# Shaping a nanobody against a MaoC-like domain-containing protein

The target is a MaoC-like domain-containing protein: MTRTPVTLLPGAQLESRRIGPITQTDIVRFAGAGGDFNPLHHDPDYAIRAGLPGVISMGQMQAGMLAAWVSDLVHIEHLISYSVRFASPLRIGETIDLAGQVDSIDAATAIATLSLHAKSGERVVITGVAQVRITVSH

The starting nanobody, numbered sequentially rather than by an antibody scheme: QLQLVESGGGLVQAGGSLRLSCTASGSTSSMGWFRQGPGKEREFVASISGNGDSTIYADSVKGRFTISRDNAKNTLYLQMNSLKSEDTAVYYCAAQLVLRPRDTTIHWGKGTRVTVSS

Every structure and outcome here is a computational prediction, not a measurement.

## Along the target's Thr7 to Glu15 loop

I'm tempted to drop Q96L+P101K. Would that mean missing a better binder? No, predicted binding falls sharply, and no reliable pose emerges. The binder's Gln96 hydrogen-bonds to the backbone of target Thr7 and Leu9, which a leucine side chain cannot do. Replacing Pro101, which rests against target Asp72, may also hurt.

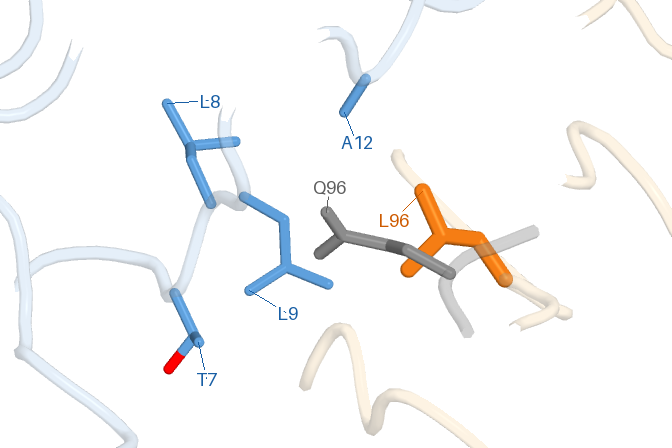
Q96L beside target Thr7, Leu8, Leu9 and Ala12, with the old side chain gray, the new one orange and target residues blue. These views use one predicted model apiece and draw its polar contacts as dashes; a bond that most other predictions lack is treated as absent in the text.

Is S29N+Q96L a stronger binder than the running best, still the starting design? No, it is predicted to be far weaker, again without a dependable pose. Ser29 only grazes target Gln13, so suspicion falls on Gln96's lost hydrogen bonds, although neither step isolates that substitution.

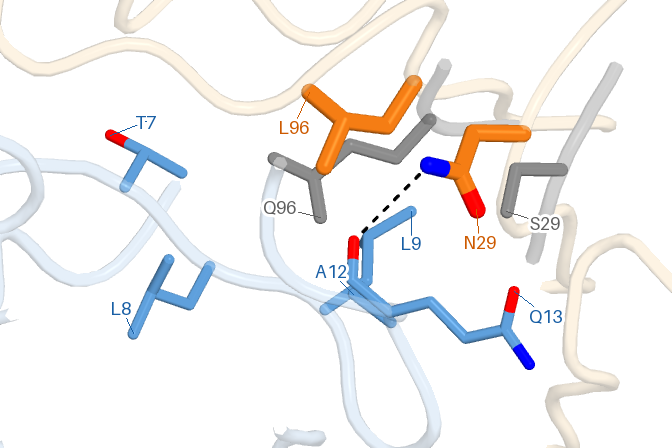
Q96L and S29N with target Thr7, Leu8, Leu9, Ala12 and Gln13.

True or false: with S30F+L99N, the nanobody no longer binds as well as the running best. True, modelled binding is far worse, and its placement becomes uncertain. Ser30 loses the hydroxyl that bonds to target Pro10's backbone, while polar asparagine replaces a leucine nestled among target Leu8, Leu14 and Leu73. Either could be costly.

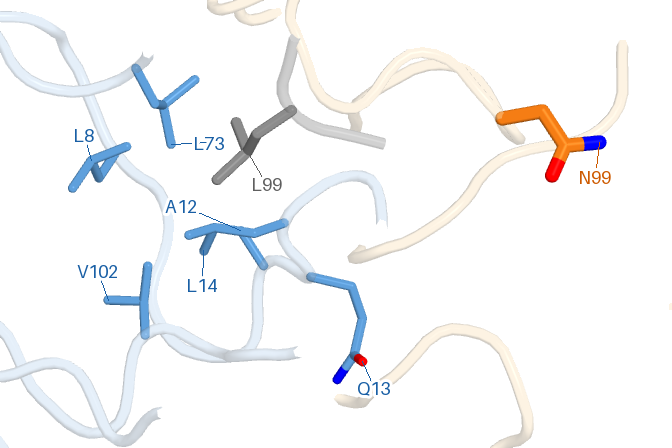
L99N laid onto the earlier pose, near target Leu8, Leu14 and Leu73.

Would discarding L99V+T104S mean missing a better binder? Yes, keep it; predicted binding improves. Val99 reaches fewer target residues than leucine but retains Leu8, Leu14 and the backbone-to-backbone hydrogen bonds with Gln13 and Glu15. Ser104 exchanges threonine's packing against target Val6 and Leu73 for hydrogen bonds with Thr7, which may outweigh the lost contacts. Both substitutions enter the running best.

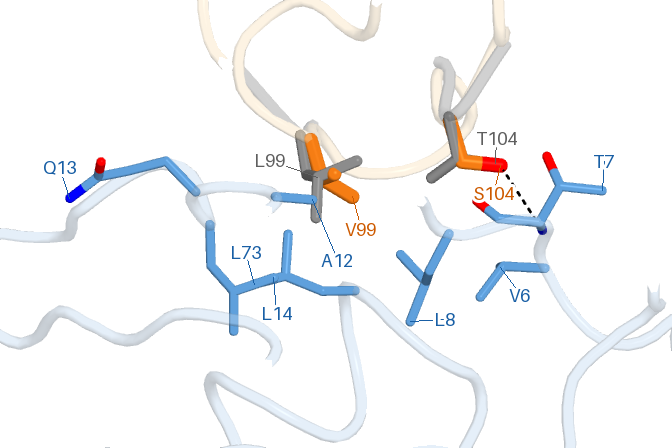
L99V and T104S with target residues including Val6, Thr7, Leu8 and Leu14.

Does V99E+I106G bind more strongly than this new running best? No, it is computed to be much weaker. Glu99 holds no stable contact where valine met target Leu8 and Leu14, plausibly because a charge suits that greasy patch poorly. Gly106 makes a backbone hydrogen bond to target Thr7 but gives up isoleucine's packing along Thr7 to Leu9, and the nanobody shifts position.

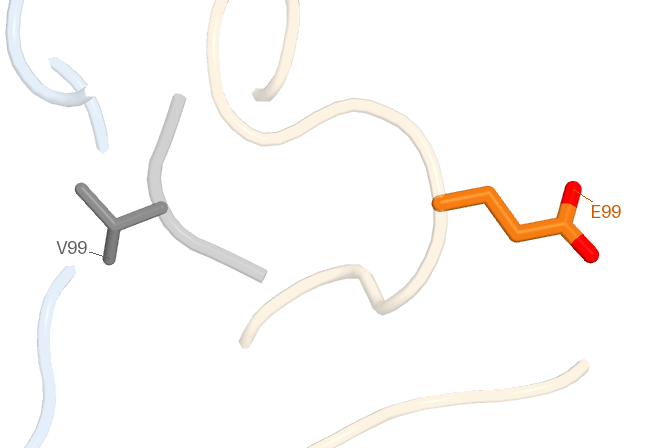
V99E with the old binder laid onto the new pose and no target residue close enough to draw.

True or false: S47G+S104G falls short of the running best. True, by a wide predicted margin, leaving no trustworthy pose. The serines hydrogen-bond to the target backbone, Ser47 at Pro10 and Ser104 at Thr7. Glycine removes both hydroxyls and may also make the binder too flexible.

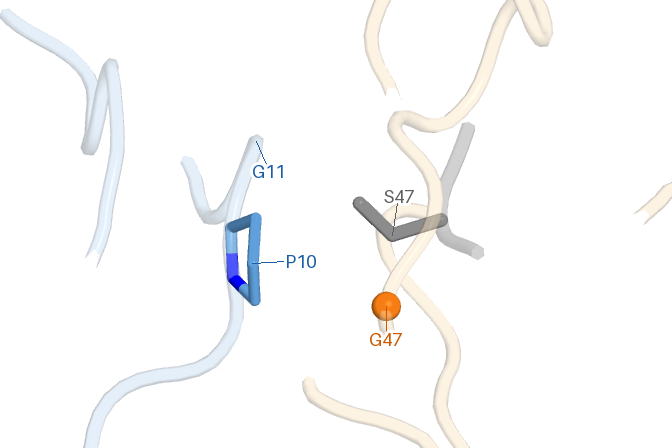
S47G next to target Pro10 and Gly11.

## Around the edges of the loop

If I set aside S29K+S49H, do I lose a better binder? No, predicted binding declines. Lys29, like serine, merely brushes target Gln13. His49 reaches target Gly11 from a previously idle position, but the binder's Ser30 loses its hydrogen bond to target Pro10. The new packing apparently does not compensate.

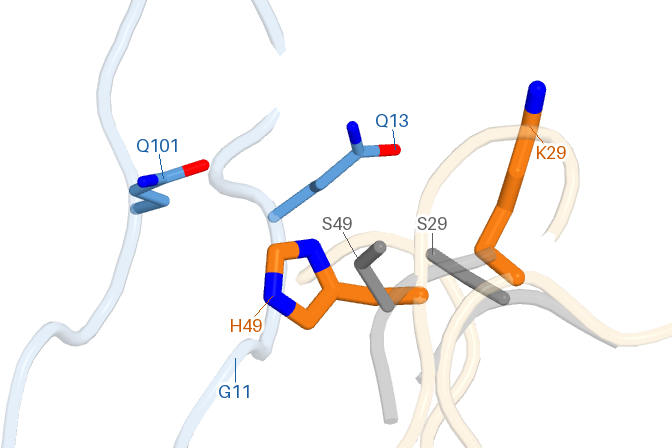
S49H and S29K with target Gly11, Gln13 and Gln101.

Is L97Y+I106M stronger than the running best? No, it is modelled as weaker. Leu97 hardly meets target Gln13, and tyrosine finds no lasting partner. Met106 covers the same target residues as isoleucine, yet nearby Ser104 loses its bond to the target's Thr7 backbone and Gln96 its packing against target Leu8. The substitutions may be unsettling their neighbours.

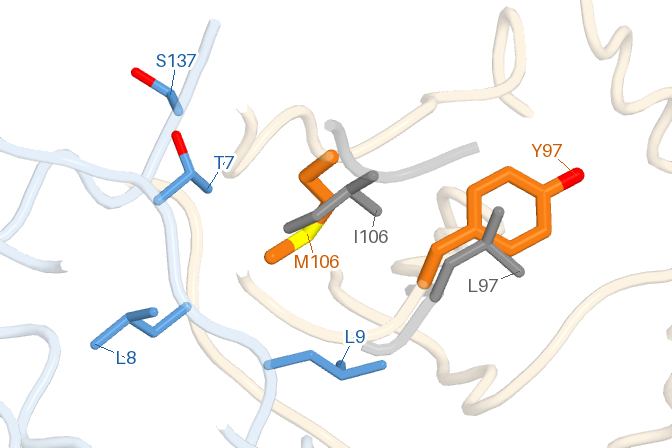
I106M and L97Y with target Thr7, Leu8, Leu9 and Ser137.

True or false: A95I+S104T weakens binding. True, the prediction is worse than for the running best. Position 95 stays at the fringe of target Leu9, while Thr104 returns to target Val6 and forfeits serine's hydrogen bonds with Thr7. Threonine has a hydroxyl too, so its extra methyl may steer it away, though Ile95 could share the blame.

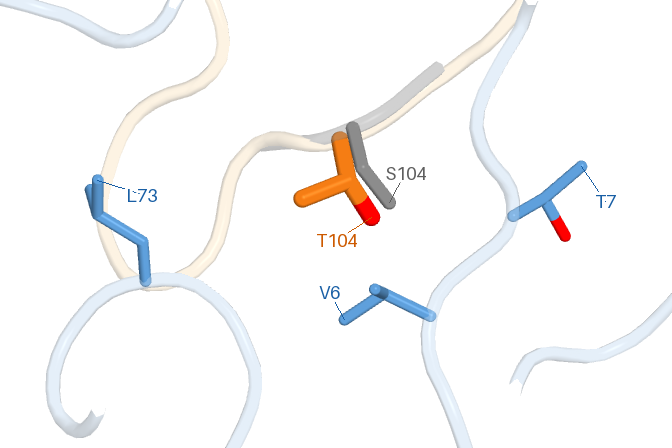
S104T beside target Val6, Thr7 and Leu73.

## The Asp72 helix and the nearby leucines

I'm inclined to leave out S29D+P101R. Would I miss a better binder? Yes, it is predicted to bind better. Pro101 leans on target Leu73 in the running best, whereas long, positively charged Arg101 forms a salt bridge with target Asp72. That seems the likelier cause, since Asp29 scarcely reaches target Gln13, but the two arrive together. Both are carried forward.

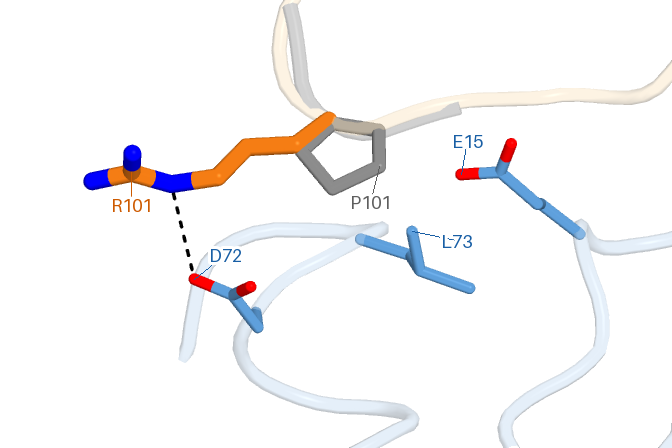
P101R with target Glu15, Asp72 and Leu73.

Does I56Y+V99L outdo the updated running best? No, expected binding is weaker. Tyr56 extends its contact from target Pro10 to Gly11 and Asp103, and Leu99 adds target Leu73. Meanwhile Ser30 loses a hydrogen bond to target Gly11, and Arg101 its packing against target Asp72. Larger side chains may touch more while spoiling the surrounding fit.

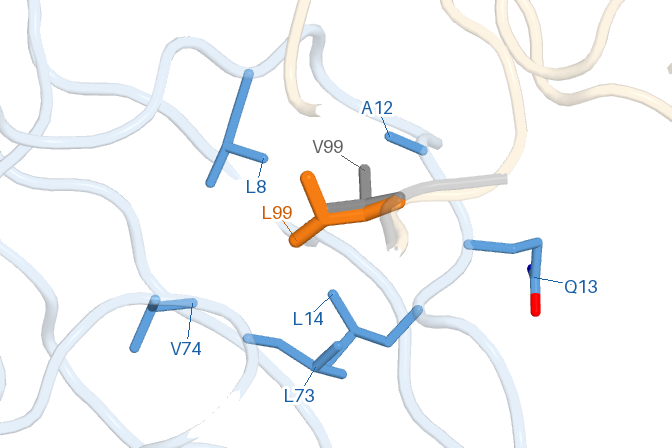
V99L among target residues including Leu8, Leu14 and Leu73.

True or false: T105Y+I106K binds less well than the running best. True, far less well in the prediction, which settles on no convincing pose. Thr105 is peripheral, but Ile106 lies against target Thr7, Leu8 and Leu9. Lysine's charge probably suits that largely nonpolar surface badly.

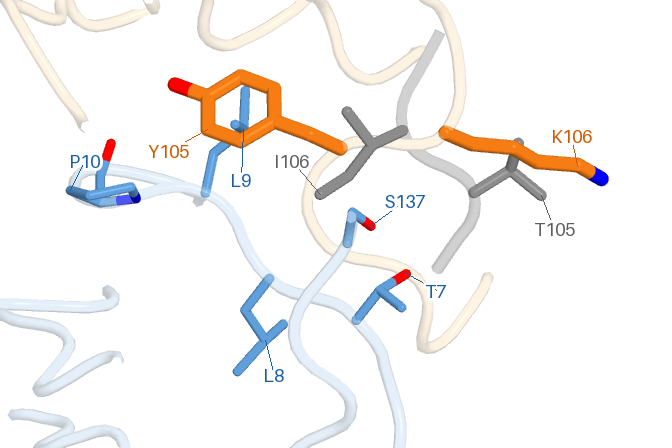
I106K and T105Y laid onto the earlier pose, with target Thr7 through Pro10 and Ser137.

## Around target Leu9, Pro10 and Gly11

Would cutting S30A+A94Y from the panel cost me a better binder? Yes, keep it; computed binding improves. Ala30 trades serine's hydrogen bond to target Gly11 for simple packing. Tyr94 keeps alanine's contact with target Leu9 and is long enough to hydrogen-bond to the Pro10 backbone, while the binder's Phe34 also gains contact with Pro10. A snugger fit here may explain the gain, and both substitutions join the running best.

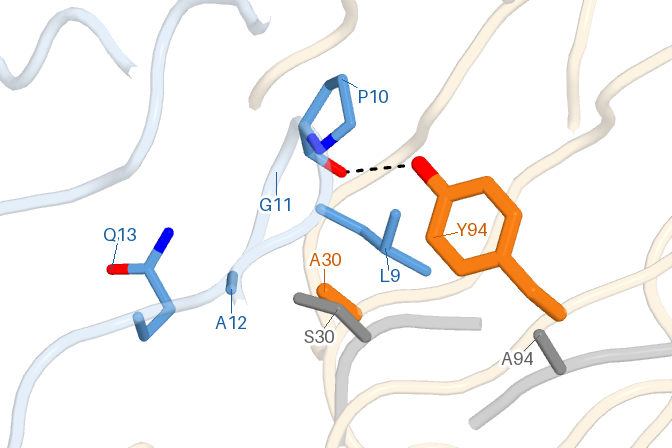
S30A and A94Y with target Leu9 through Gln13.

Is I56R+S104L a stronger binder than that design? No, it is predicted to be far weaker, with no secure placement. Ile56 touches target Asp103, so arginine might look like a natural partner. But Leu104 cannot supply serine's side-chain hydrogen bond to target Thr7, and either larger residue could crowd the interface.

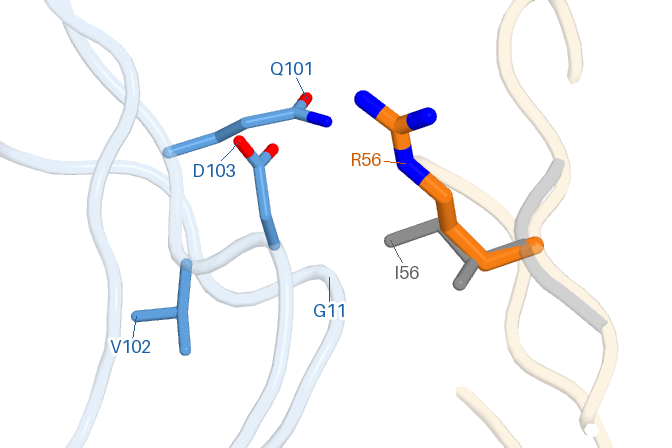
I56R laid onto the earlier pose, near target Gly11, Gln101, Val102 and Asp103.

True or false: with A30I+Y94V, the nanobody no longer matches the running best. False; predicted binding is about the same. Val94 keeps target Leu9 but loses the hydrogen bond to Pro10, while Ile30 spreads from target Gly11 onto Leu9 and Ala12. Added bulk at one position may offset its loss at the other. The running best keeps Ala30 and Tyr94.

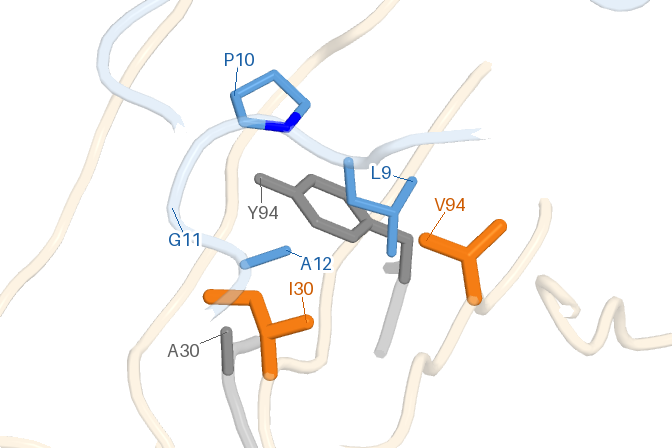
A30I and Y94V with target Leu9, Pro10, Gly11 and Ala12.

## Back along the loop, from Leu14 to Thr7

Suppose I drop S47Q+V99R. Am I passing up a better binder? No, modelled binding falls steeply and the pose becomes unreliable. Ser47 now only skims target Pro10 and Gly11, though glutamine might not fit there. Arginine puts a charge where Val99 meets target Leu8 and Leu14. Together with the glutamate variant, this suggests that the patch disfavors either charge.

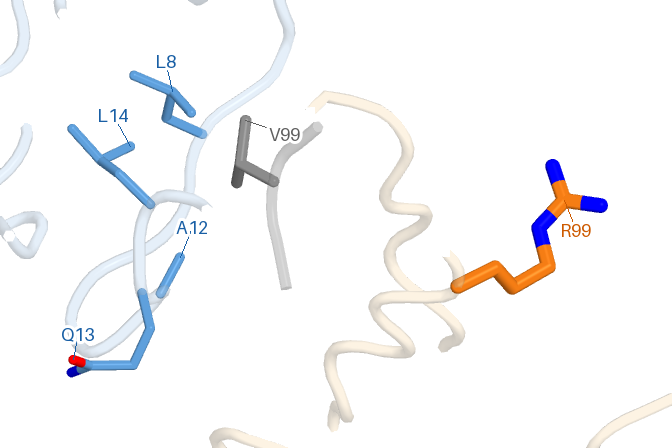
V99R laid onto the earlier pose, with target Leu8, Ala12, Gln13 and Leu14.

Does Y94A+V99L bind more tightly than the running best? No, it is expected to be much weaker. Leu99 preserves valine's packing partners and backbone bonds, whereas Ala94 loses the hydrogen bond to target Pro10 and almost all contact with Leu9. That points toward the missing tyrosine, with no larger residue at position 30 to compensate, although leucine may contribute.

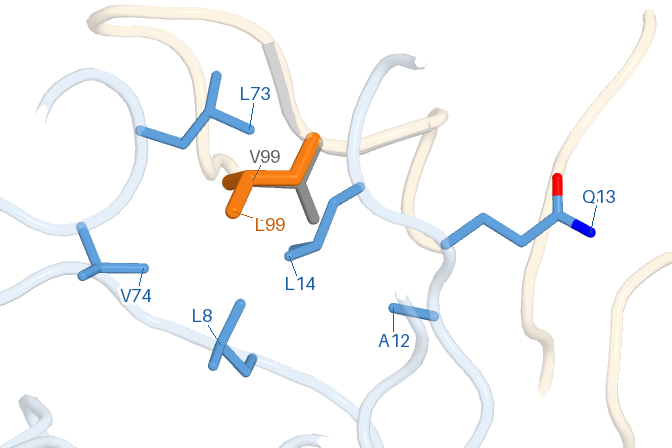
V99L with target residues including Leu8, Gln13, Leu14 and Val74.

True or false: S49R+I106L loses ground to the running best. False; it is predicted to bind about as well. Unlike serine, Arg49 hydrogen-bonds to target Gln13 and Gln101, while Leu106 keeps target Leu9 but lets go of Thr7. Gain and loss may cancel, and neither substitution is carried forward.

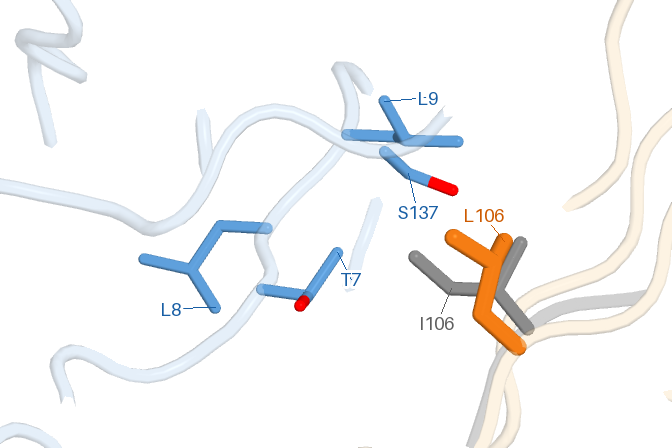
I106L beside target Thr7, Leu8, Leu9 and Ser137.

## The interface as a whole

The top-ranked design carries S29D+S30A+A94Y+L99V+P101R+T104S. Its interface is modelled with confidence, and its predicted binding is far better than the start's.

Its sequence is: QLQLVESGGGLVQAGGSLRLSCTASGSTDAMGWFRQGPGKEREFVASISGNGDSTIYADSVKGRFTISRDNAKNTLYLQMNSLKSEDTAVYYCYAQLVVRRRDSTIHWGKGTRVTVSS

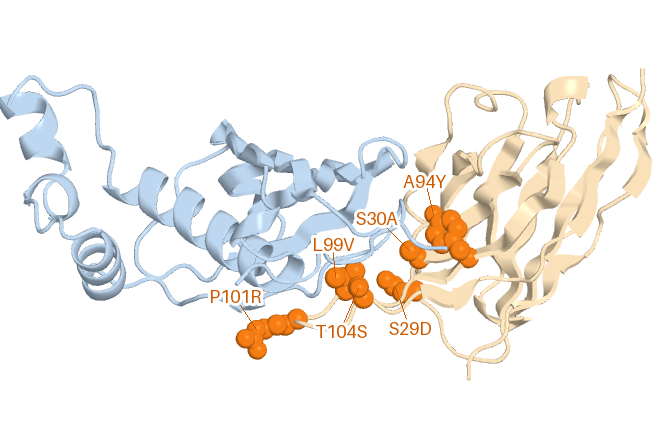
The whole final complex, with the target pale blue, the binder pale orange and side chains that differ from the start as orange spheres.

The predictions favor a binder that hydrogen-bonds to the backbone of the target's loop. Gln96 does this at target Thr7 and Leu9, small Ser104 at Thr7, and Tyr94 at Pro10, while Val99's own backbone pairs with target Gln13 and Glu15.

They also favor nonpolar side chains around those bonds: compact valine at 99 against target Leu8 and Leu14, isoleucine or perhaps leucine at 106 against target Leu9, and the unchanged aromatics Phe34, Phe44 and Trp108 around target Leu9 and Pro10. Positive charge appears useful where it has an acidic partner. Arg100 pairs with target Glu15, and Arg101 bridges to target Asp72 when introduced, though that bridge is not among the final model's contacts.

Because substitutions come in pairs, lessons about single positions remain inferences. With that caveat, the predictions argue against charge at 99 or 106, glycine at 106, leucine in place of Gln96, replacing Ser104, and shrinking Tyr94 without adding bulk nearby.